# Side-chain swaps in a minibinder against a Leptospira divalent ion tolerance protein

Target, the divalent ion tolerance protein from Leptospira: MEFEIEYVTVYTTFPSKAEAKETAKILVTEKLAACANLIDQMESIYVWNEQLEETTEVVCLLKTTMEKSEPLIQRIRDLHSYDIPCIVGWPILKGNPSYLDWIRKSL

Starting design, a 75-residue minibinder: GEGETPEERRARKLNAKTPEGRAARKIRKELLRAADRIYKRRMRKAKEKGGSEKKRERIRAQHLRTNRIIYRRFP

The two are predicted to dock like this:
Amino acid sequence: MEFEIEYVTVYTTFPSKAEAKETAKILVTEKLAACANLIDQMESIYVWNEQLEETTEVVCLLKTTMEKSEPLIQRIRDLHSYDIPCIVGWPILKGNPSYLDWIRKSL
Amino acid sequence: GEGETPEERRARKLNAKTPEGRAARKIRKELLRAADRIYKRRMRKAKEKGGSEKKRERIRAQHLRTNRIIYRRFP
Repeated sequence: MEFEIEYVTVYTTFPSKAEAKETAKILVTEKLAACANLIDQMESIYVWNEQLEETTEVVCLLKTTMEKSEPLIQRIRDLHSYDIPCIVGWPILKGNPSYLDWIRKSL
Repeated sequence: GEGETPEERRARKLNAKTPEGRAARKIRKELLRAADRIYKRRMRKAKEKGGSEKKRERIRAQHLRTNRIIYRRFP
């Protein structure tokens, strides 16, 4: 039995709401994602240069198809202000069928 | 503007006074501004890091492609 992943959420983060909005608008306009969800005030905690850092960032969740996920990820890399941006894909295993259909129709 | 063909420009001018044309103009202007801010930031970063002329040429080409898509979608 083969398992196929048809839809993907791509998760990425931005240093500001302005950059997140600008980038998300371009990605949706280019039909690389059906929609983008922006969540402000996300706290990031990590070690950098041997110091514990705590910053505020914006979460961006992008809904797309499996076949568009790689070009979407590459496009985010190109547009992103960070040298090493957080960009990861999460397969969507199940969902509301009419919402999933809408994702495909939007692309 | 950059990325718009002569045929697209003529169609845009014919459509400018319709409700659909006014809506497209508002969306198009917003998107072009966002693309421009991204382009300027990328170009500035490339220059500050000593990026090659080939890298800058790629950034320009991608910017033109984005503008082309914007004009095609929101004539």

The site combines a helical stretch of the target from E19 to E30, the loop residue K31, and a second segment that runs from helical R75, D78 and L79 into a loop bearing S81 and D83. It is largely acidic, with basic and nonpolar side chains interspersed. The binder faces it with helices 2 and 3.

Nothing here is measured in a laboratory: every structure and every outcome is a computed prediction. Each design is made from, and compared with, the best one so far, called the working design. Residues belong to the binder unless marked as the target's.

Design 1. With R41G and K49P, both in helix 2, predicted binding goes down. R41 forms salt bridges with target E19 and E22 and a hydrogen bond to the backbone of target L79, while K49 pairs with target D83. The variant cannot be placed reliably on the target. Both swaps remove a positive charge and introduce a residue that destabilizes helices, so either could be responsible.

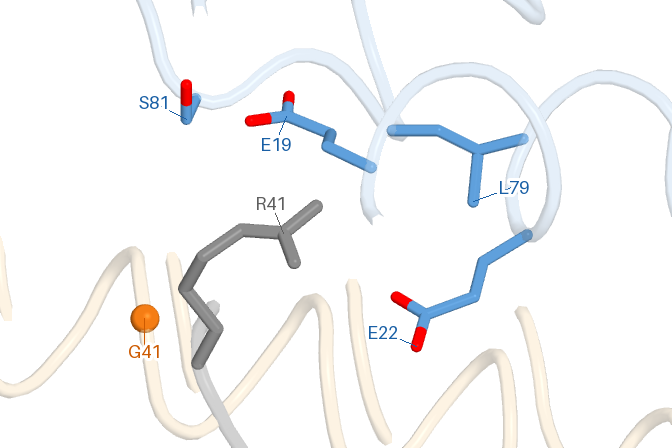
R41G beside target E19, E22, L79 and S81, with the old side chain in gray, the new one in orange and target residues in blue. These views use one predicted model apiece and draw its polar contacts as dashes; only those that persist from model to model count as bonds in the text.

Design 2. Following K45R in helix 2 and R73L in helix 3, predicted affinity is about the same. R45 rests against target S81 and Y82, giving up the lysine's hydrogen bond to the backbone of target S81 and its salt bridge with target D83. L73 lies against target E30 instead of target T29 and K31. K55 now pairs with target D83, which may offset the losses. Neither swap is kept.

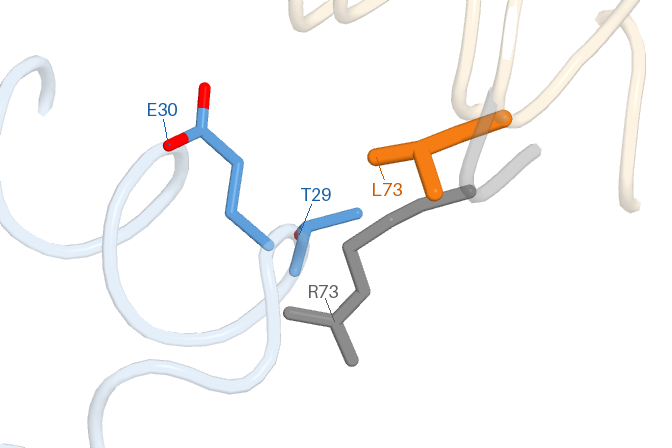
R73L with target T29 and E30, the old binder overlaid on the new pose.

Design 3. The binder with A34V in helix 2 and R73N is a weaker predicted hit than the working design, and its pose is uncertain. A34 sits against target E22, where a branched valine may be too bulky. Asparagine may be too short to reproduce the hydrogen bond from R73 to the backbone of target T29, although design 2 does without that bond.

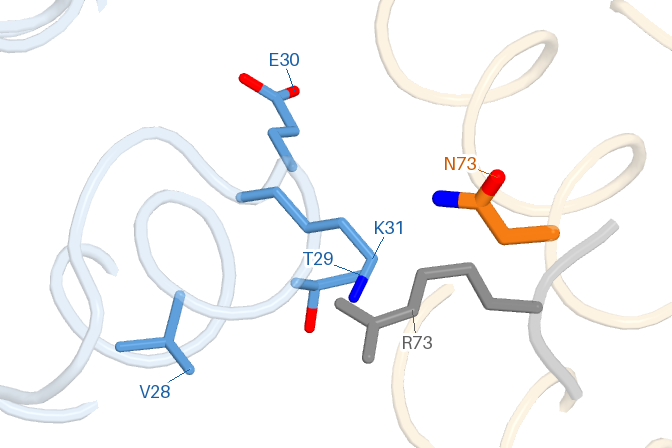
R73N near target V28, T29, E30 and K31.

Design 4. With K45S and the helix 3 swap I70T, predicted binding stays roughly level. S45 only grazes target S81, and T70 loses the isoleucine's faint contact with target I26 and T29. K55 again pairs with target D83, suggesting that another lysine can stand in for K45. The starting sequence remains the working design.

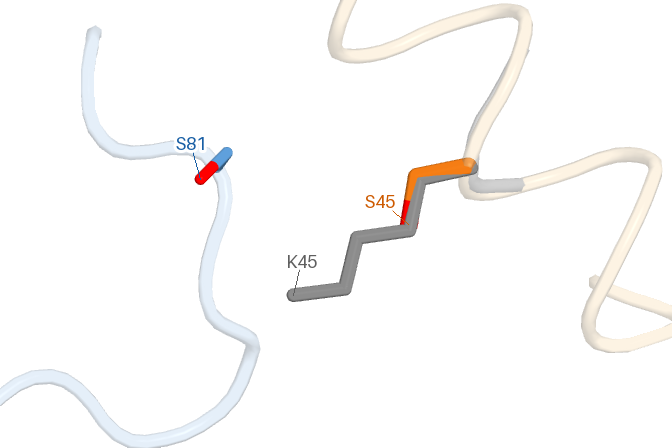
K45S with target S81, the old binder overlaid on the new pose.

Design 5. After R41H and the helix 3 swaps T66F and I69Q, predicted affinity decreases, and no dependable pose emerges. Histidine is shorter than arginine and mostly neutral, a poor match for target E19 and E22. Phenylalanine cannot make the hydrogen bonds of T66 to target E30 and R75, and glutamine replaces the nonpolar surface that I69 presents to target E30. Any of these could contribute.

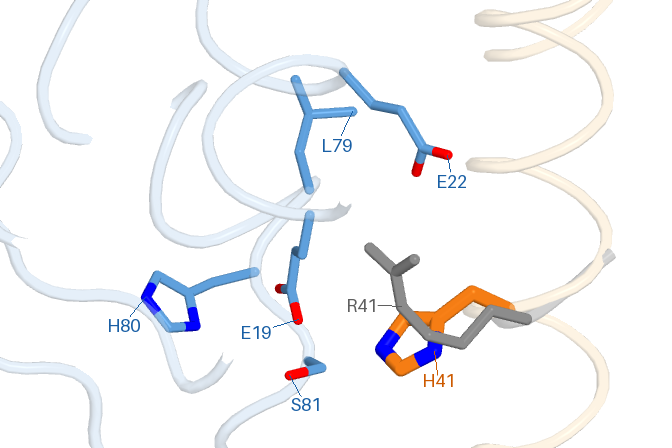
R41H with target E19, E22, L79, H80 and S81, the variant overlaid on the earlier pose.

Design 6. With R25A and E30D in helix 2 and R58Q in helix 3, the binder is a much stronger predicted hit. The shorter D30 preserves the salt bridge with target K25, while positions 25 and 58 make no lasting target contact before or after. Elsewhere, R42 gains contact with target L79, and Q62 hydrogen-bonds to target R75. The helices may seat better, but these modest changes do not fully explain the gain or assign it to one swap. This becomes the working design.

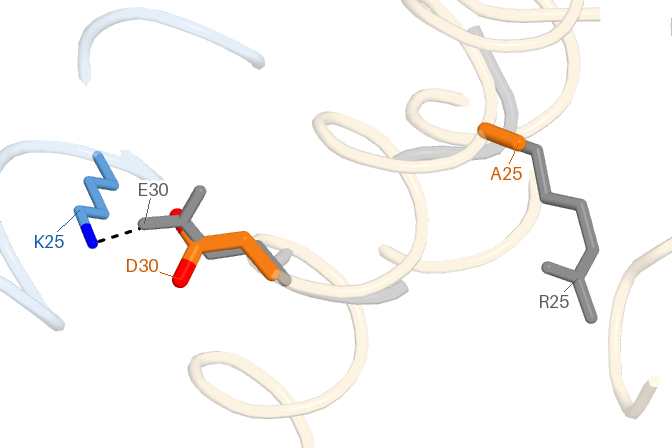
E30D and R25A, shown with target K25.

Design 7. With L31M in helix 2 and R65P in helix 3, predicted binding falls sharply, leaving no reliable pose. L31 lies against target K25, whereas R65 only brushes target E30. A proline within the helix could distort the segment carrying Q62, T66 and I69, though the more flexible methionine may also play a part.

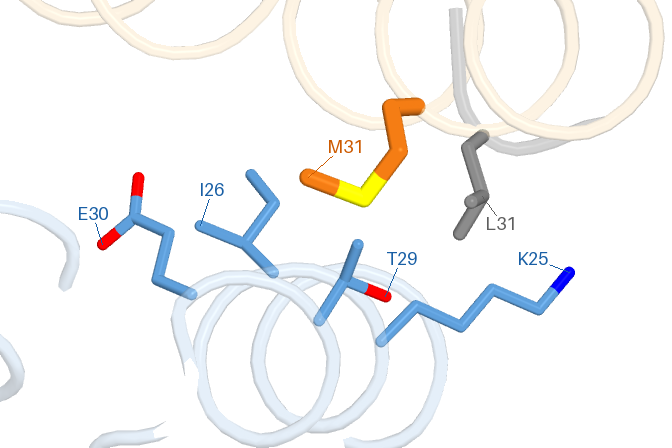
L31M among target K25, I26, T29 and E30.

Design 8. Following K45E and K49A, predicted affinity decreases steeply, and the binder's placement is uncertain. Both lysines form salt bridges with target D83. The swaps remove these and put a negative charge near that aspartate. Since designs 2 and 4 tolerate other residues at 45, repulsion or the added loss of K49 is a likelier cause than the loss of K45 alone.

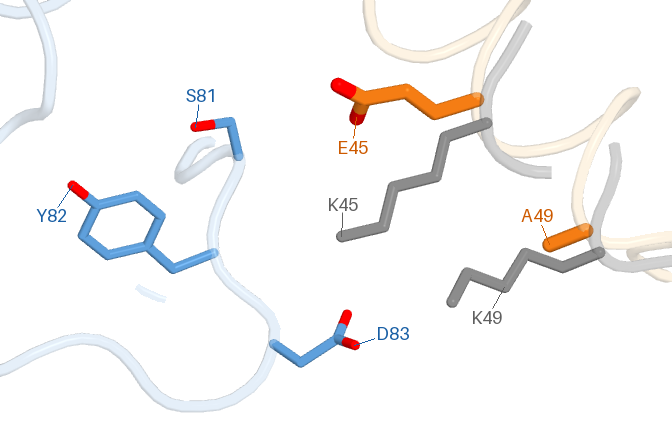
K45E and K49A near target S81, Y82 and D83.

Design 9. The binder with I69E and F74W, the latter in the loop after helix 3, is a weaker predicted hit. I69 rests on target T29 and E30, but E69 scarcely reaches target E30, plausibly because the two acids repel. W74 adds only a glancing contact with target T29. Despite some new contacts elsewhere, the hydrogen bonds from R41 to the backbone of target L79 and from Q62 to target R75 disappear.

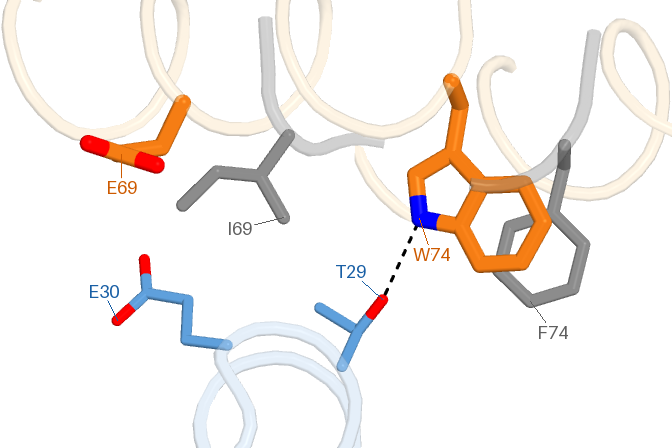
I69E and F74W with target T29 and E30.

Design 10. With R37Q in helix 2, I70Y and R73H, predicted binding goes far down, and the pose is unresolved. Neutral glutamine cannot replace the salt bridge from R37 to target E22. Tyrosine adds bulk where I70 just meets target T29, and histidine may not reach the backbone of target V28 and T29 as R73 does. Their separate effects are unknown.

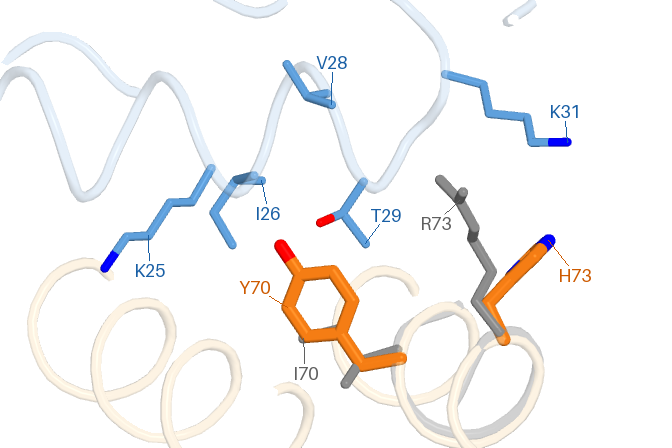
R73H and I70Y with target K25, I26, V28, T29 and K31, the variant overlaid on the earlier pose.

Design 11. After D30K, L31F and I70T, predicted affinity drops greatly, again without a trustworthy pose. D30K replaces the acidic partner of target K25 with a like charge, and L31F puts a large ring beside the same lysine. These two are the likelier causes, because design 4 tolerates I70T.

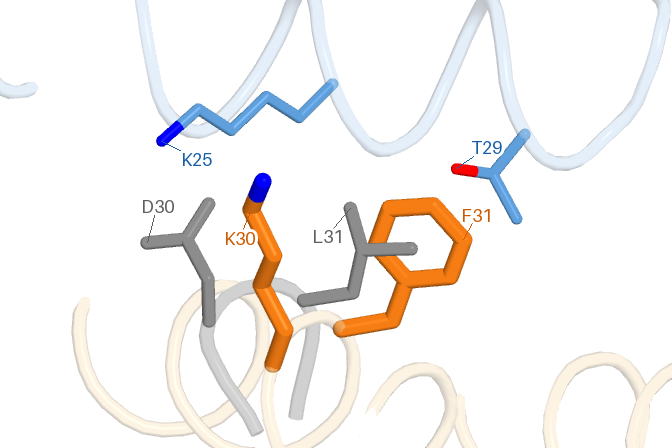
L31F and D30K beside target K25 and T29.

Design 12. With R37K and R42A in helix 2 and Q62R in helix 3, the binder is a weaker predicted hit. K37 keeps the salt bridge with target E22. A42 loses the arginine's hydrogen bond to the backbone of target D78 and its contact with target L79. R62 gains a salt bridge with target E30, but sets a positive charge against target R75, to which glutamine hydrogen-bonds. K45 also leaves target S81 and D83, so the new salt bridge apparently fails to cover the losses.

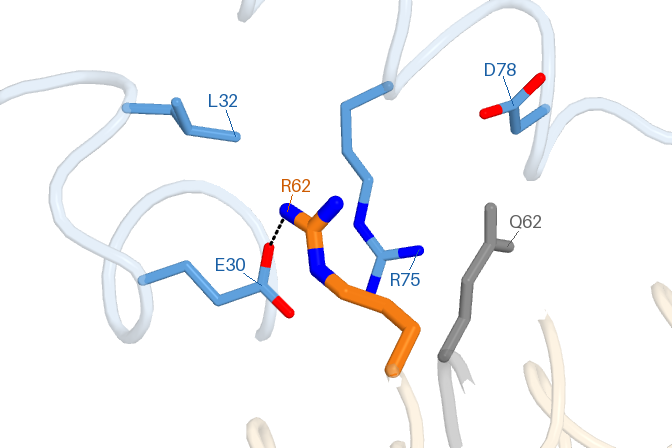
Q62R among target E30, L32, R75 and D78.

Design 13. With L31A and R73K, predicted binding goes down by a wide margin, and no pose is well supported. Alanine removes most of the side chain that meets target K25. Lysine keeps the positive charge near target K31 but lacks the branched head with which arginine can bond to the backbone of both target V28 and T29. Either loss may matter.

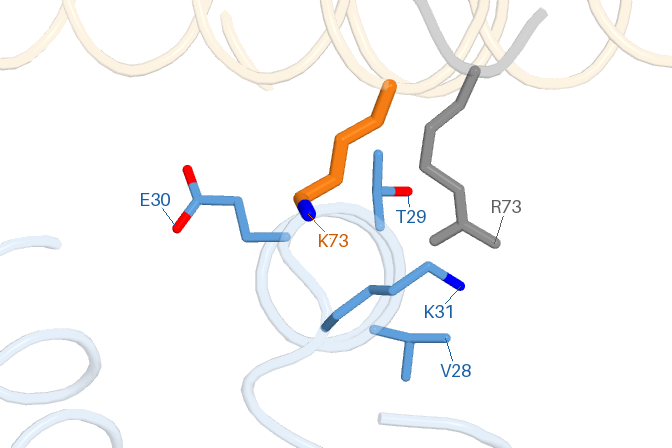
R73K near target V28, T29, E30 and K31.

Design 14. Following R41K and I69A, predicted affinity decreases heavily, with the binder's position in doubt. Lysine retains the charge but may not engage target E19, E22 and the backbone of target L79 together. Alanine offers little surface to target T29 and E30. Charge at 41 is therefore not enough in this combination, though I69A could account for the drop.

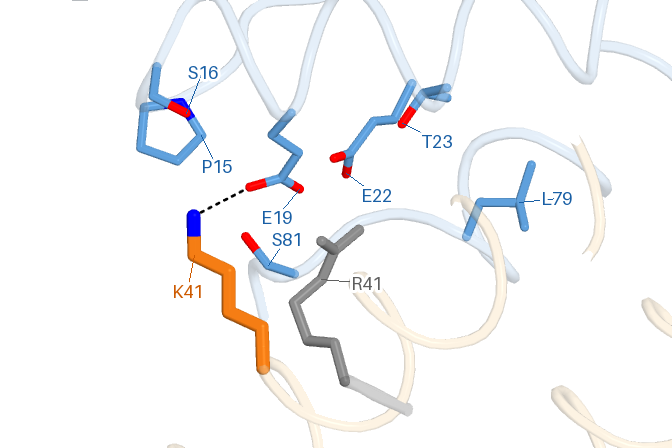
R41K among target E19, E22, T23, L79 and S81.

Design 15. The binder with G1S, in the N-terminal loop, and L31V is a stronger predicted hit. Position 1 stays clear of the target. V31 contacts target T29 instead of target K25, while D30, A35 and I38 newly pack against target K25, I26 and T23, respectively. R41 and T66 lose some packing. The compact valine plausibly lets helix 2 settle closer, though it is not tested alone. Both swaps enter the working design.

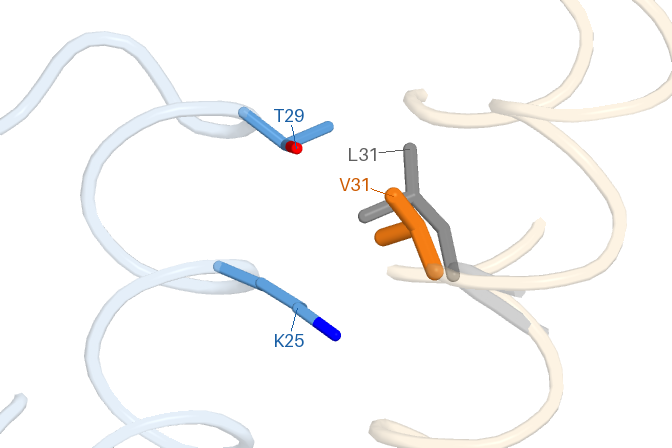
L31V with target K25 and T29.

Design 16. With V31L, R37Q and the helix 3 swap R56K, predicted binding goes down substantially. L31 touches target K25 and T29, and the packing just gained by D30, A35 and I38 vanishes, consistent with leucine holding the helix farther out. Q37 still touches target E22 but forms no salt bridge, a loss that R41 pairing with that glutamate apparently does not repair. Position 56 remains outside the interface.

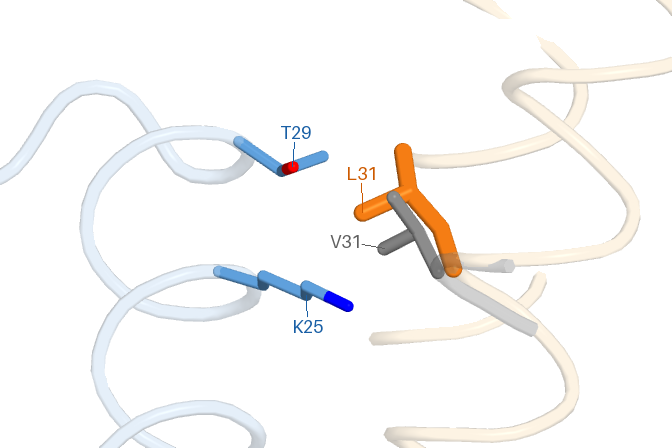
V31L with target K25 and T29.

Design 17. Following G3Y in the N-terminal loop and A24N in helix 2, predicted affinity increases. Neither position has a persistent target contact before or after, so the contacts do not explain the gain. Both swaps are kept.

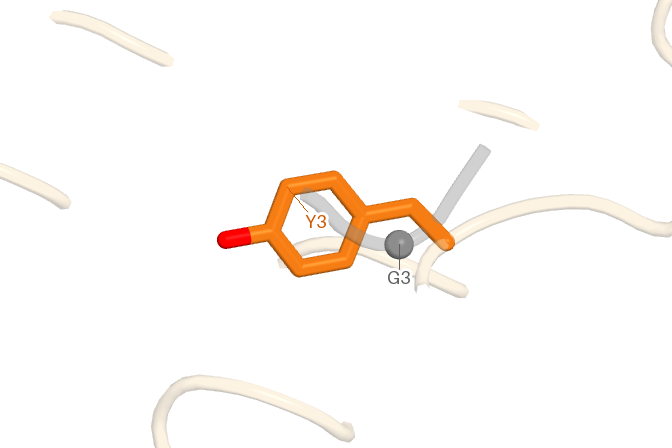
G3Y, with no target residue close enough to be drawn.

Design 17 is the best overall, with a confidently modelled interface and much stronger predicted binding than the start. It carries G1S, G3Y, A24N, R25A, E30D, L31V and R58Q.

Final design: SEYETPEERRARKLNAKTPEGRANAKIRKDVLRAADRIYKRRMRKAKEKGGSEKKREQIRAQHLRTNRIIYRRFP

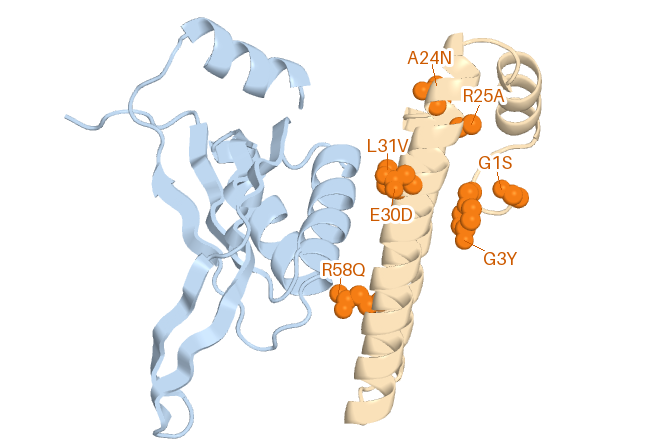
The final complex, with the target in pale blue, the binder in pale orange and the side chains that differ from the start as orange spheres.

## What the predictions favor

Because every design combines swaps, preferences at single positions are inferences. On helix 2, the predictions favor aspartate at 30 opposite target K25, a compact valine at 31 against target T29, and small alanines at 34 and 35 beside I38, which packs against target E22, T23, I26 and L79. A basic row follows: R37 pairs with target E22, R41 with target E19, and K45 and K49 with target D83. R41 and R42 also hydrogen-bond to the backbone of target L79 and D78, respectively.

On helix 3, they favor neutral hydrogen-bonding side chains at 62 and 66 near target R75, and isoleucine at 69 over target T29 and E30. Arginine at 73 reaches the backbone of target V28 and T29. Positions 45, 70 and 73 show some latitude in the starting design.

The predictions argue against replacing R41, removing the charge at 37, and placing like charges opposite target K25, E30 or D83, as at positions 30, 69 and 45. Prolines within the helices, and larger residues or alanine at 31, also accompany weaker predicted binding.